# Mutational analysis of a minibinder against an MmcQ/YjbR family protein

A surface that mixes charged side chains with aromatic and aliphatic ones poses a double problem: a binder must cover the nonpolar groups without leaving buried charges unpaired. The site examined here, on an MmcQ/YjbR family DNA-binding protein from an Acidobacteriota bacterium, was of this kind. All structures and binding effects were predicted by computation, and none was measured.

Target sequence: MGGSRFHEPMGGCSGRRALRHTAYQAGLTTRHGEVQDLLRDLPGILEKPLWGGLTYRYRDRVVFVLTRRARSILLEMKLTEFEADAALRLPGVRPHSFTRLARTGWIGLSITATTPLSRVSDLVDRSYELRVESSSPI

Starting 89-residue minibinder: HSFEEMEKAVEEAIDEFENKDLDEDTKDVILHAMINNKEDMLSLLSGEEVEEILKTLEKIRGSPAGTVEEVFEKLKEQYRKVVEVGERQ

The predicted pose of the binder on its target:
């Protein structure tokens, strides 16, 4: 007395250009929220909006700037000058676009929906340590 | 972006420069953000409104040395371009 039925999956639809664009933008929105959560969880960090983006501050001093672009997320942060030079070899890392900041070790990290979050967190942790150390009273 | 919103943003920047312990990097980040948004500001504003923004920025000119002056000179350059285009009309 066998009575089980097989459930066949519904036939798949081919991808459409509009659906691919919507899926990419949803992935970018998710990644943006993940980066925000990463930054908000750092001890002593306060989020403050600034013209088209978000600043993340420790004792009123900017540690990170996060900007949503059309197809990427830009995360700006400071490293030592030596570490910033080494980081330029990583995908999506460039000197800060403002020359005054670039000269002191500021970089921009371009994050897409496929950028490994571990790469983001590794750089974030190092920059946070640097900025908190320089802002602590002695 | 209304004129009131832009004026408020400039006033908030001035307040931070005067009343908070900002390092030079933070001042440069704030002023770089103003530079990056100048095209939006200038696309919505008349020459009279640009002049008012320049006057407000002059109030903070003495706090962060070269950074404030750099932004001020760039805004003045954009203001001159707006006036020159209007005169050609």
């Amino acid at each position: 007395m066998g009575g089980s039925r097989f459930h066949e999956p519904m036939g798949g639809c081919s991808g459409r250009r509009a659906l691919r664009h919507t899926a990419y933008q949803a992935g970018l929105t998710t990644r943006h929220g993940e980066v925000q959560d990463l930054l908000r969880d750092l001890p002593g960090i306060l989020e403050k909006p600034l013209w088209g983006g978000l600043t993340y501050r420790y004792r009123d001093r900017v540690v990170f700037v996060l900007t949503r672009r059309a197809r990427s997320i830009l995360l700006e942060m400071k490293l030592t000058e030596f570490e910033a030079d080494a980081a330029l070899r990583l995908p999506g890392v460039r000197p800060h676009s403002f020359t005054r900041l670039a000269r002191t070790g500021w970089i921009g990290l371009s994050i897409t929906a496929t950028t490994p979050l571990s790469r983001v967190s590794d750089l974030v942790d190092r920059s946070y340590e640097l900025r908190v150390e320089s802002s602590s009273p002695i | 972006h209304s004129f009131e919103e832009m004026e408020k943003a400039v006033e908030e920047a001035i307040d931070e420069f005067e009343n908070k312990d900002l390092d030079e990097d933070t001042k440069d980040v704030i002023l770089h953000a103003m530079i990056n948004n100048k095209e939006d500001m200038l696309s919505l504003l008349s020459g009279e409104e640009v002049e008012e923004i320049l006057k407000t920025l002059e109030k903070i000119r003495g706090s962060p040395a070269g950074t404030v002056e750099e932004v001020f000179e760039k805004l003045k350059e954009q203001y001159r371009k707006v006036v020159e285009v209007g005169e050609r009309q």

Each candidate was made from the best design so far, called the parent, and compared with it. Mutations were always in the binder.

## 1. Position 29

The first candidate carried threonine in place of Val29, which lay in helix 2 against target Val62, Leu101 and Trp106. The mutation was predicted to diminish binding. Threonine kept only the Val62 contact. Although similar to valine in shape, it probably brought a hydroxyl into surroundings better suited to a methyl group.

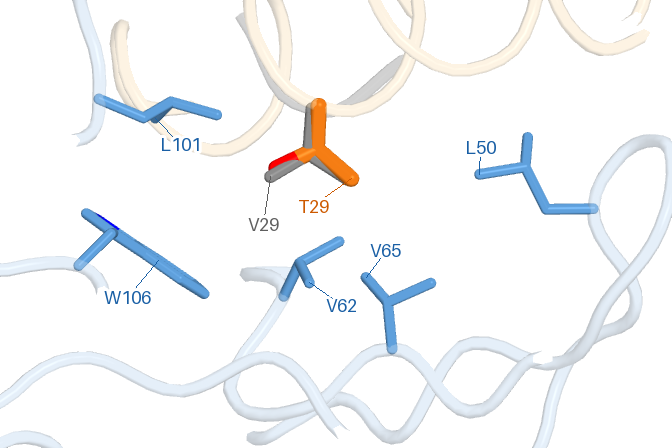
Threonine (orange) in place of Val29 (gray), with target residues including Val62, Leu101 and Trp106 in blue. In every panel, a dashed line is a polar contact in that particular model; a bond that most other predictions lack is treated as absent in the text.

## 2. Position 37

Leucine was put in place of Asn37, a helix 2 residue resting on target Trp51. The candidate came out far behind in the prediction. No reliable bound arrangement emerged, so contacts could not explain the loss.

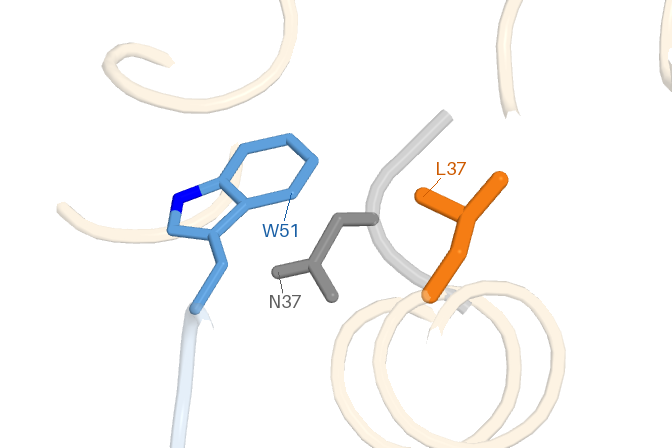
Leucine in place of Asn37, with target Trp51.

## 3. Position 68

Proline was introduced in place of Val68, a helix 4 residue with no consistent target contact. This was predicted to boost binding greatly, and the candidate became the parent. Pro68 lay against target Arg100. Other contacts rearranged: binder Ile35 reached target Phe98, and binder Asp40 hydrogen-bonded to target Trp51 while binder Met34 left that ring. Proline restricts the backbone and often suits the start of a helix, so it may have steadied this region as well as adding a contact.

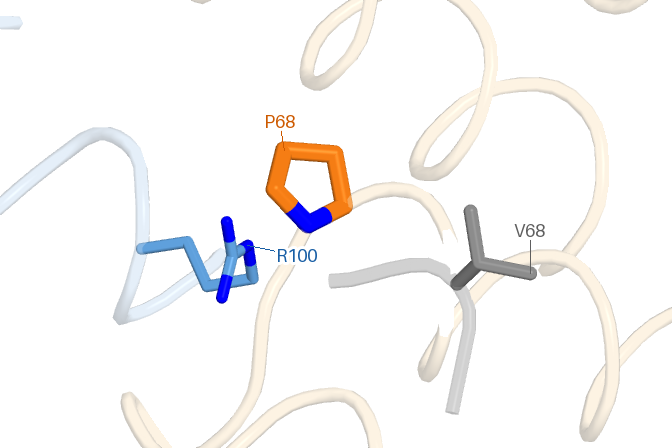
Proline in place of Val68, with target Arg100 and the old binder superimposed on the new pose.

## 4. Positions 6, 29 and 63

This candidate combined isoleucine in place of Met6, leucine in place of Val29 and aspartate in place of Ser63. In the parent, Met6 of helix 1 touched target Trp51, Val29 sat among target Val62, Val65, Leu101 and Trp106, and loop residue Ser63 grazed target Thr99 and Arg100. The combination was computed to be strongly unfavorable. Ile6 and Asp63 made no lasting contacts, while Leu29 kept valine's partners. Lost packing or crowding by leucine could have been responsible.

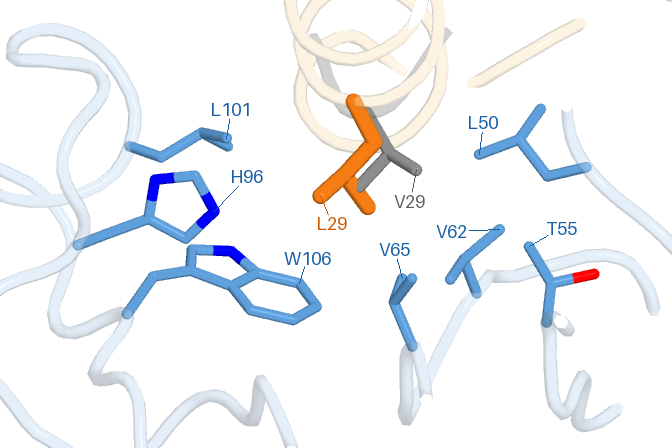
Leucine in place of Val29, with target residues including Val62, Val65, Leu101 and Trp106.

## 5. Positions 40, 61 and 65

The mutations were leucine in place of Asp40, lysine in place of Arg61 and serine in place of Ala65. Asp40 had hydrogen-bonded to target Trp51, and Ala65 had brushed target Arg100. Binder Arg61, in helix 3, had touched target Ser97 and Phe98 and formed backbone hydrogen bonds with Thr99. The set was expected to reduce affinity sharply. Ser65 gained a backbone hydrogen bond to Arg100, but Leu40 disengaged and Lys61 retained only Ser97. The losses at two separate patches plausibly outweighed the gain.

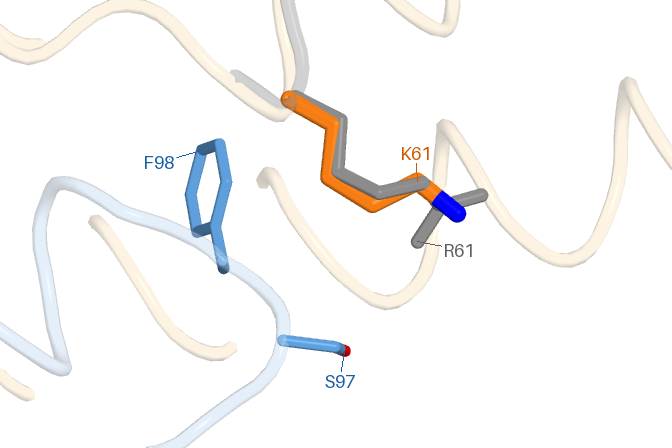
Lysine in place of binder Arg61, with target Ser97 and Phe98.

## 6. Position 37

Leucine in place of Asn37, which still touched target Trp51, was tried again in the parent carrying Pro68. It was predicted to diminish binding severely. The complex again could not be modelled with confidence, suggesting that Pro68 was not enough to accommodate this mutation.

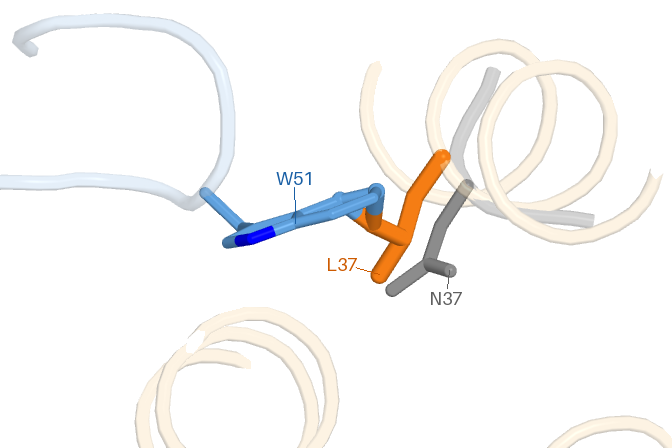
Leucine in place of Asn37, shown with target Trp51.

## 7. Positions 16, 26 and 28

This candidate had arginine in place of Glu16, isoleucine in place of Thr26 and asparagine in place of Asp28. Glu16, in helix 1, had formed salt bridges with target Lys48 and Arg57. In helix 2, Thr26 had hydrogen-bonded to the backbone of target Val62, and Asp28 had paired with target Arg100. The candidate fell far behind in the prediction and had no dependable pose. Charge reversal beside basic residues and removal of the threonine hydroxyl were both plausible causes, though neither was isolated.

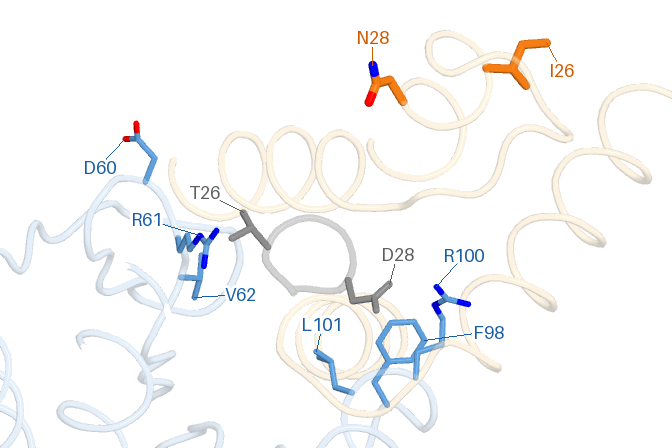
Asparagine in place of Asp28 and isoleucine in place of Thr26, overlaid on the parent's pose, with target residues including Val62 and Arg100.

## 8. Positions 32, 61 and 67

Tryptophan in place of His32 was combined with methionine in place of Arg61 and lysine in place of Thr67. His32, in helix 2, had touched target His96 and Phe98 and hydrogen-bonded to Ser97. Binder Arg61 had engaged the same target loop, and Thr67 had skimmed target Arg100. Together they were computed to be highly unfavorable. Trp32 stayed against the loop without the hydrogen bond, and neither Met61 nor Lys67 held a contact. A looser grip on this loop was the likely cost.

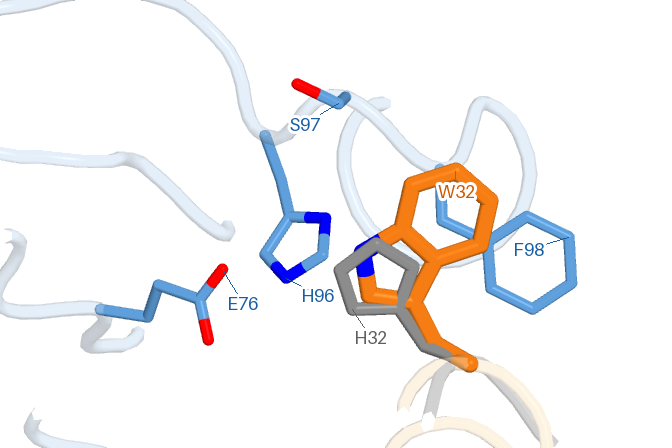
Tryptophan in place of His32, with target Glu76, His96, Ser97 and Phe98.

## 9. Positions 16, 29 and 36

Here glutamine stood in place of Glu16, tyrosine in place of Val29 and tryptophan in place of Asn36. Glu16 had paired with target Lys48 and Arg57, Val29 had occupied the hydrophobic patch, and Asn36 had lightly touched target Trp51. The mutations were expected to reduce affinity. Tyr29 added hydrogen bonds to target Glu76 and His96, and Trp36 remained peripheral. However, the salt bridges at position 16 disappeared, as did the bond from binder His32 to target Ser97, and the new bonds apparently did not compensate.

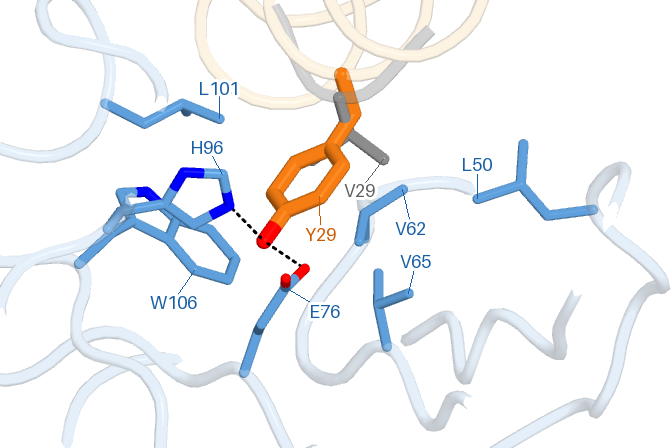
Tyrosine in place of Val29, with target residues including Glu76, His96 and Trp106.

## 10. Position 28

Glycine was put in place of Asp28, which lay against target Arg100 and Leu101 and formed a salt bridge with the arginine. Predicted binding was essentially unchanged, and the parent was retained. Gly28 only grazed target Phe98 and Leu101, while binder Ala65 gained a backbone hydrogen bond to Arg100. Either the salt bridge contributed little, as is common near solvent, or the new bond offset its loss.

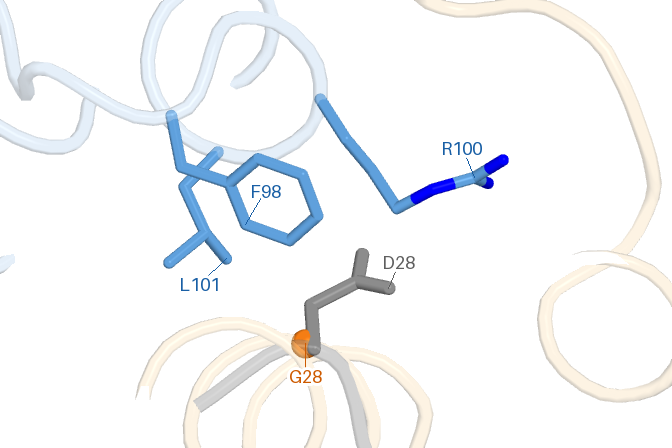
Glycine in place of Asp28, with target Phe98, Arg100 and Leu101.

## 11. Positions 37, 64 and 86

This candidate carried leucine in place of Asn37, alanine in place of Pro64 and tyrosine in place of Gly86. Asn37 had touched target Trp51, loop residue Pro64 had engaged target Thr99, Arg100 and Arg103, and Gly86 of helix 4 had no regular partner. The candidate came out ahead in the prediction, and all three mutations were carried forward.

Leu37 rested on Trp51, Ala64 kept a backbone hydrogen bond to Arg100, and binder Ala65 added another. Tyr86 stayed off the interface. Because Leu37 alone had twice fared badly, the benefit probably depended on one or both companions, perhaps through a more adaptable loop or a more stable helix.

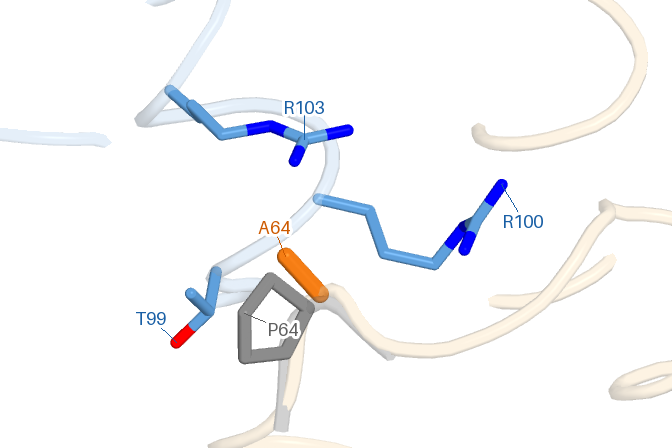
Alanine in place of Pro64, with target Thr99, Arg100 and Arg103.

## 12. Position 64

Glutamine was tested in place of Ala64, which contacted target Arg100 and Arg103. The mutation was computed to be about neutral and was not kept. Gln64 touched target Thr99, hydrogen-bonded to Arg103 and preserved the backbone bond to Arg100. The extra side-chain bond may merely have replaced one with water.

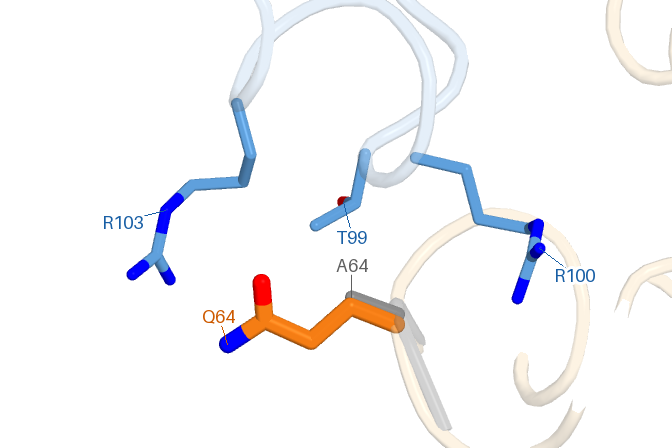
Glutamine in place of Ala64, with target Thr99, Arg100 and Arg103.

## 13. Positions 26, 30 and 67

The mutations were lysine in place of Thr26, aspartate in place of Ile30 and glutamate in place of Thr67. Thr26 had bonded to the backbone of target Val62, while Ile30 and Thr67 had made glancing contact with target Leu50 and Arg100, respectively. They were predicted to diminish binding greatly, and the binder could not be placed reliably. New charges on helix 2 may have been poorly tolerated beside nonpolar target residues.

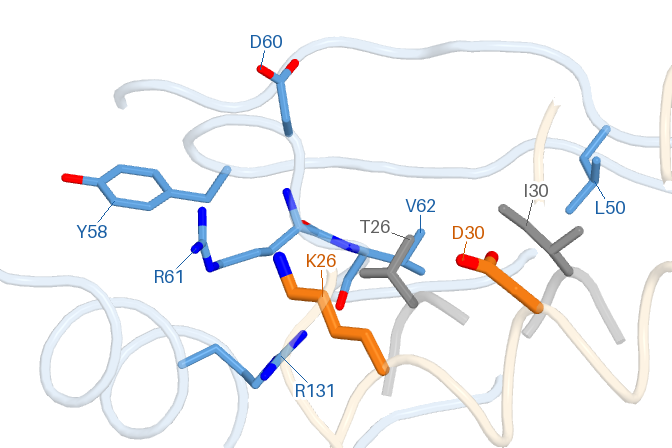
Lysine in place of Thr26 and aspartate in place of Ile30, overlaid on the parent's pose, with target residues including Leu50 and Val62.

## 14. Positions 28, 61 and 68

Valine in place of Asp28 accompanied methionine in place of Arg61 and glutamate in place of Pro68. Asp28 and Pro68 had both contacted target Arg100, and binder Arg61 had engaged target Phe98 and Thr99. The candidate came out behind in the prediction. Met61 kept the backbone bonds to Thr99, unlike in candidate 8, and Val28 packed without a salt bridge. Glu68 scarcely reached Arg100, binder Val71 lost it, and binder His32 lost its bond to target Ser97. Given candidates 3 and 10, removal of proline was a reasonable but unproven explanation.

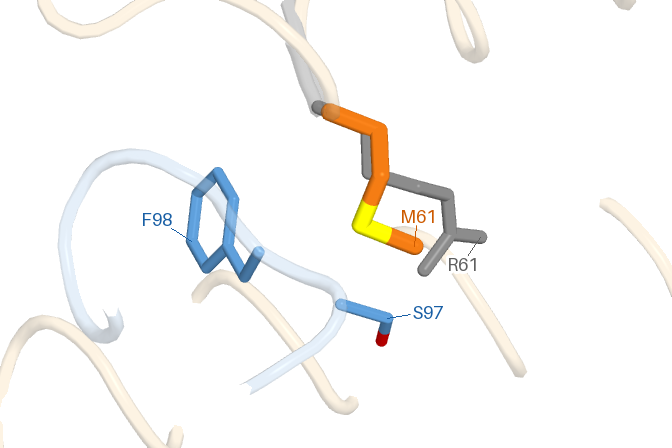
Methionine in place of binder Arg61, with target Ser97 and Phe98.

## 15. Positions 28, 29 and 65

Tryptophan was put in place of both Asp28 and Val29, with arginine in place of Ala65. Asp28 and Ala65 had bonded to target Arg100, and Val29 had occupied the hydrophobic patch. The set was expected to reduce affinity markedly. Both tryptophans reached additional target residues, and Arg65 kept its backbone bond. However, binder Leu31 left target Phe98, and binder His32 and Ala64 lost their hydrogen bonds. The added bulk may have displaced these neighbors.

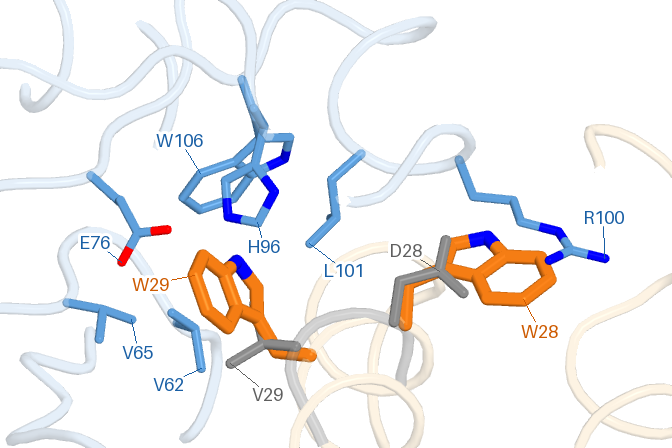
Tryptophans in place of Val29 and Asp28, with target residues including His96, Arg100 and Trp106.

## 16. Position 36

Valine was introduced in place of Asn36, a helix 2 residue in marginal contact with target Trp51. It was computed to be strongly unfavorable. Val36 had no stable partner, and the binder shifted on the target. Valine's branched side chain may have disturbed the helix, but the contacts did not explain so large an effect.

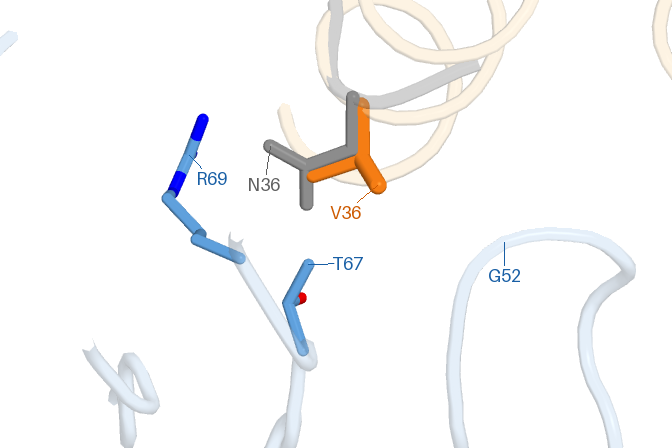
Valine in place of Asn36, with target Gly52, Thr67 and Arg69 and the old binder superimposed on the new pose.

## The resulting design

Candidate 11 was the best overall and came out far ahead of the start in the prediction, with a confidently modelled interface. It carried Leu37, Ala64, Pro68 and Tyr86.

Final sequence: HSFEEMEKAVEEAIDEFENKDLDEDTKDVILHAMINLKEDMLSLLSGEEVEEILKTLEKIRGSAAGTPEEVFEKLKEQYRKVVEVYERQ

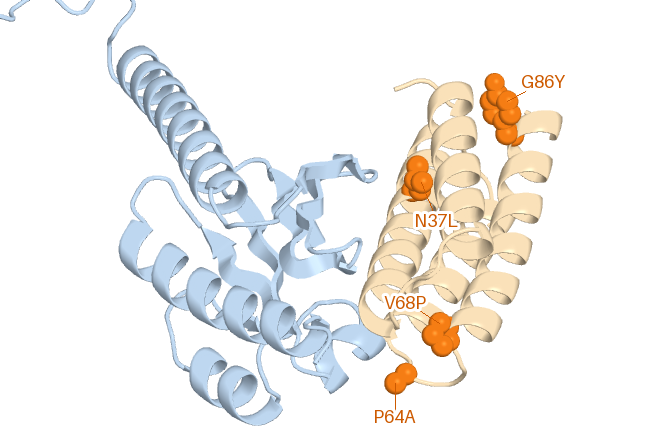
The final complex, with the target pale blue, the binder pale orange and side chains that differ from the start as orange spheres.

The predictions favored a helix 2 with a compact nonpolar residue, valine, at position 29 against target Val62, Val65, Leu101 and Trp106. Around it, the best design kept hydrogen bonds from Thr26, His32 and Asp40 to target Val62, Ser97 and Trp51, respectively, and acidic Glu16 opposite target Lys48 and Arg57, although these were mutated only in combinations. Binder Asp23 and Asp25 also paired with basic target residues but were never varied.

At the target loop and helix spanning Phe98 to Arg103, the predictions favored backbone hydrogen bonds from binder Arg61 and the following loop, with proline at position 68 against target Arg100. Position 28 tolerated glycine, and position 64 accepted alanine or glutamine. The predictions disfavored threonine at 29, valine at 36 and leucine at 37 without its companion mutations. They also went against combinations that enlarged residue 29, removed the acid at 16 or replaced Thr26, even where new contacts appeared.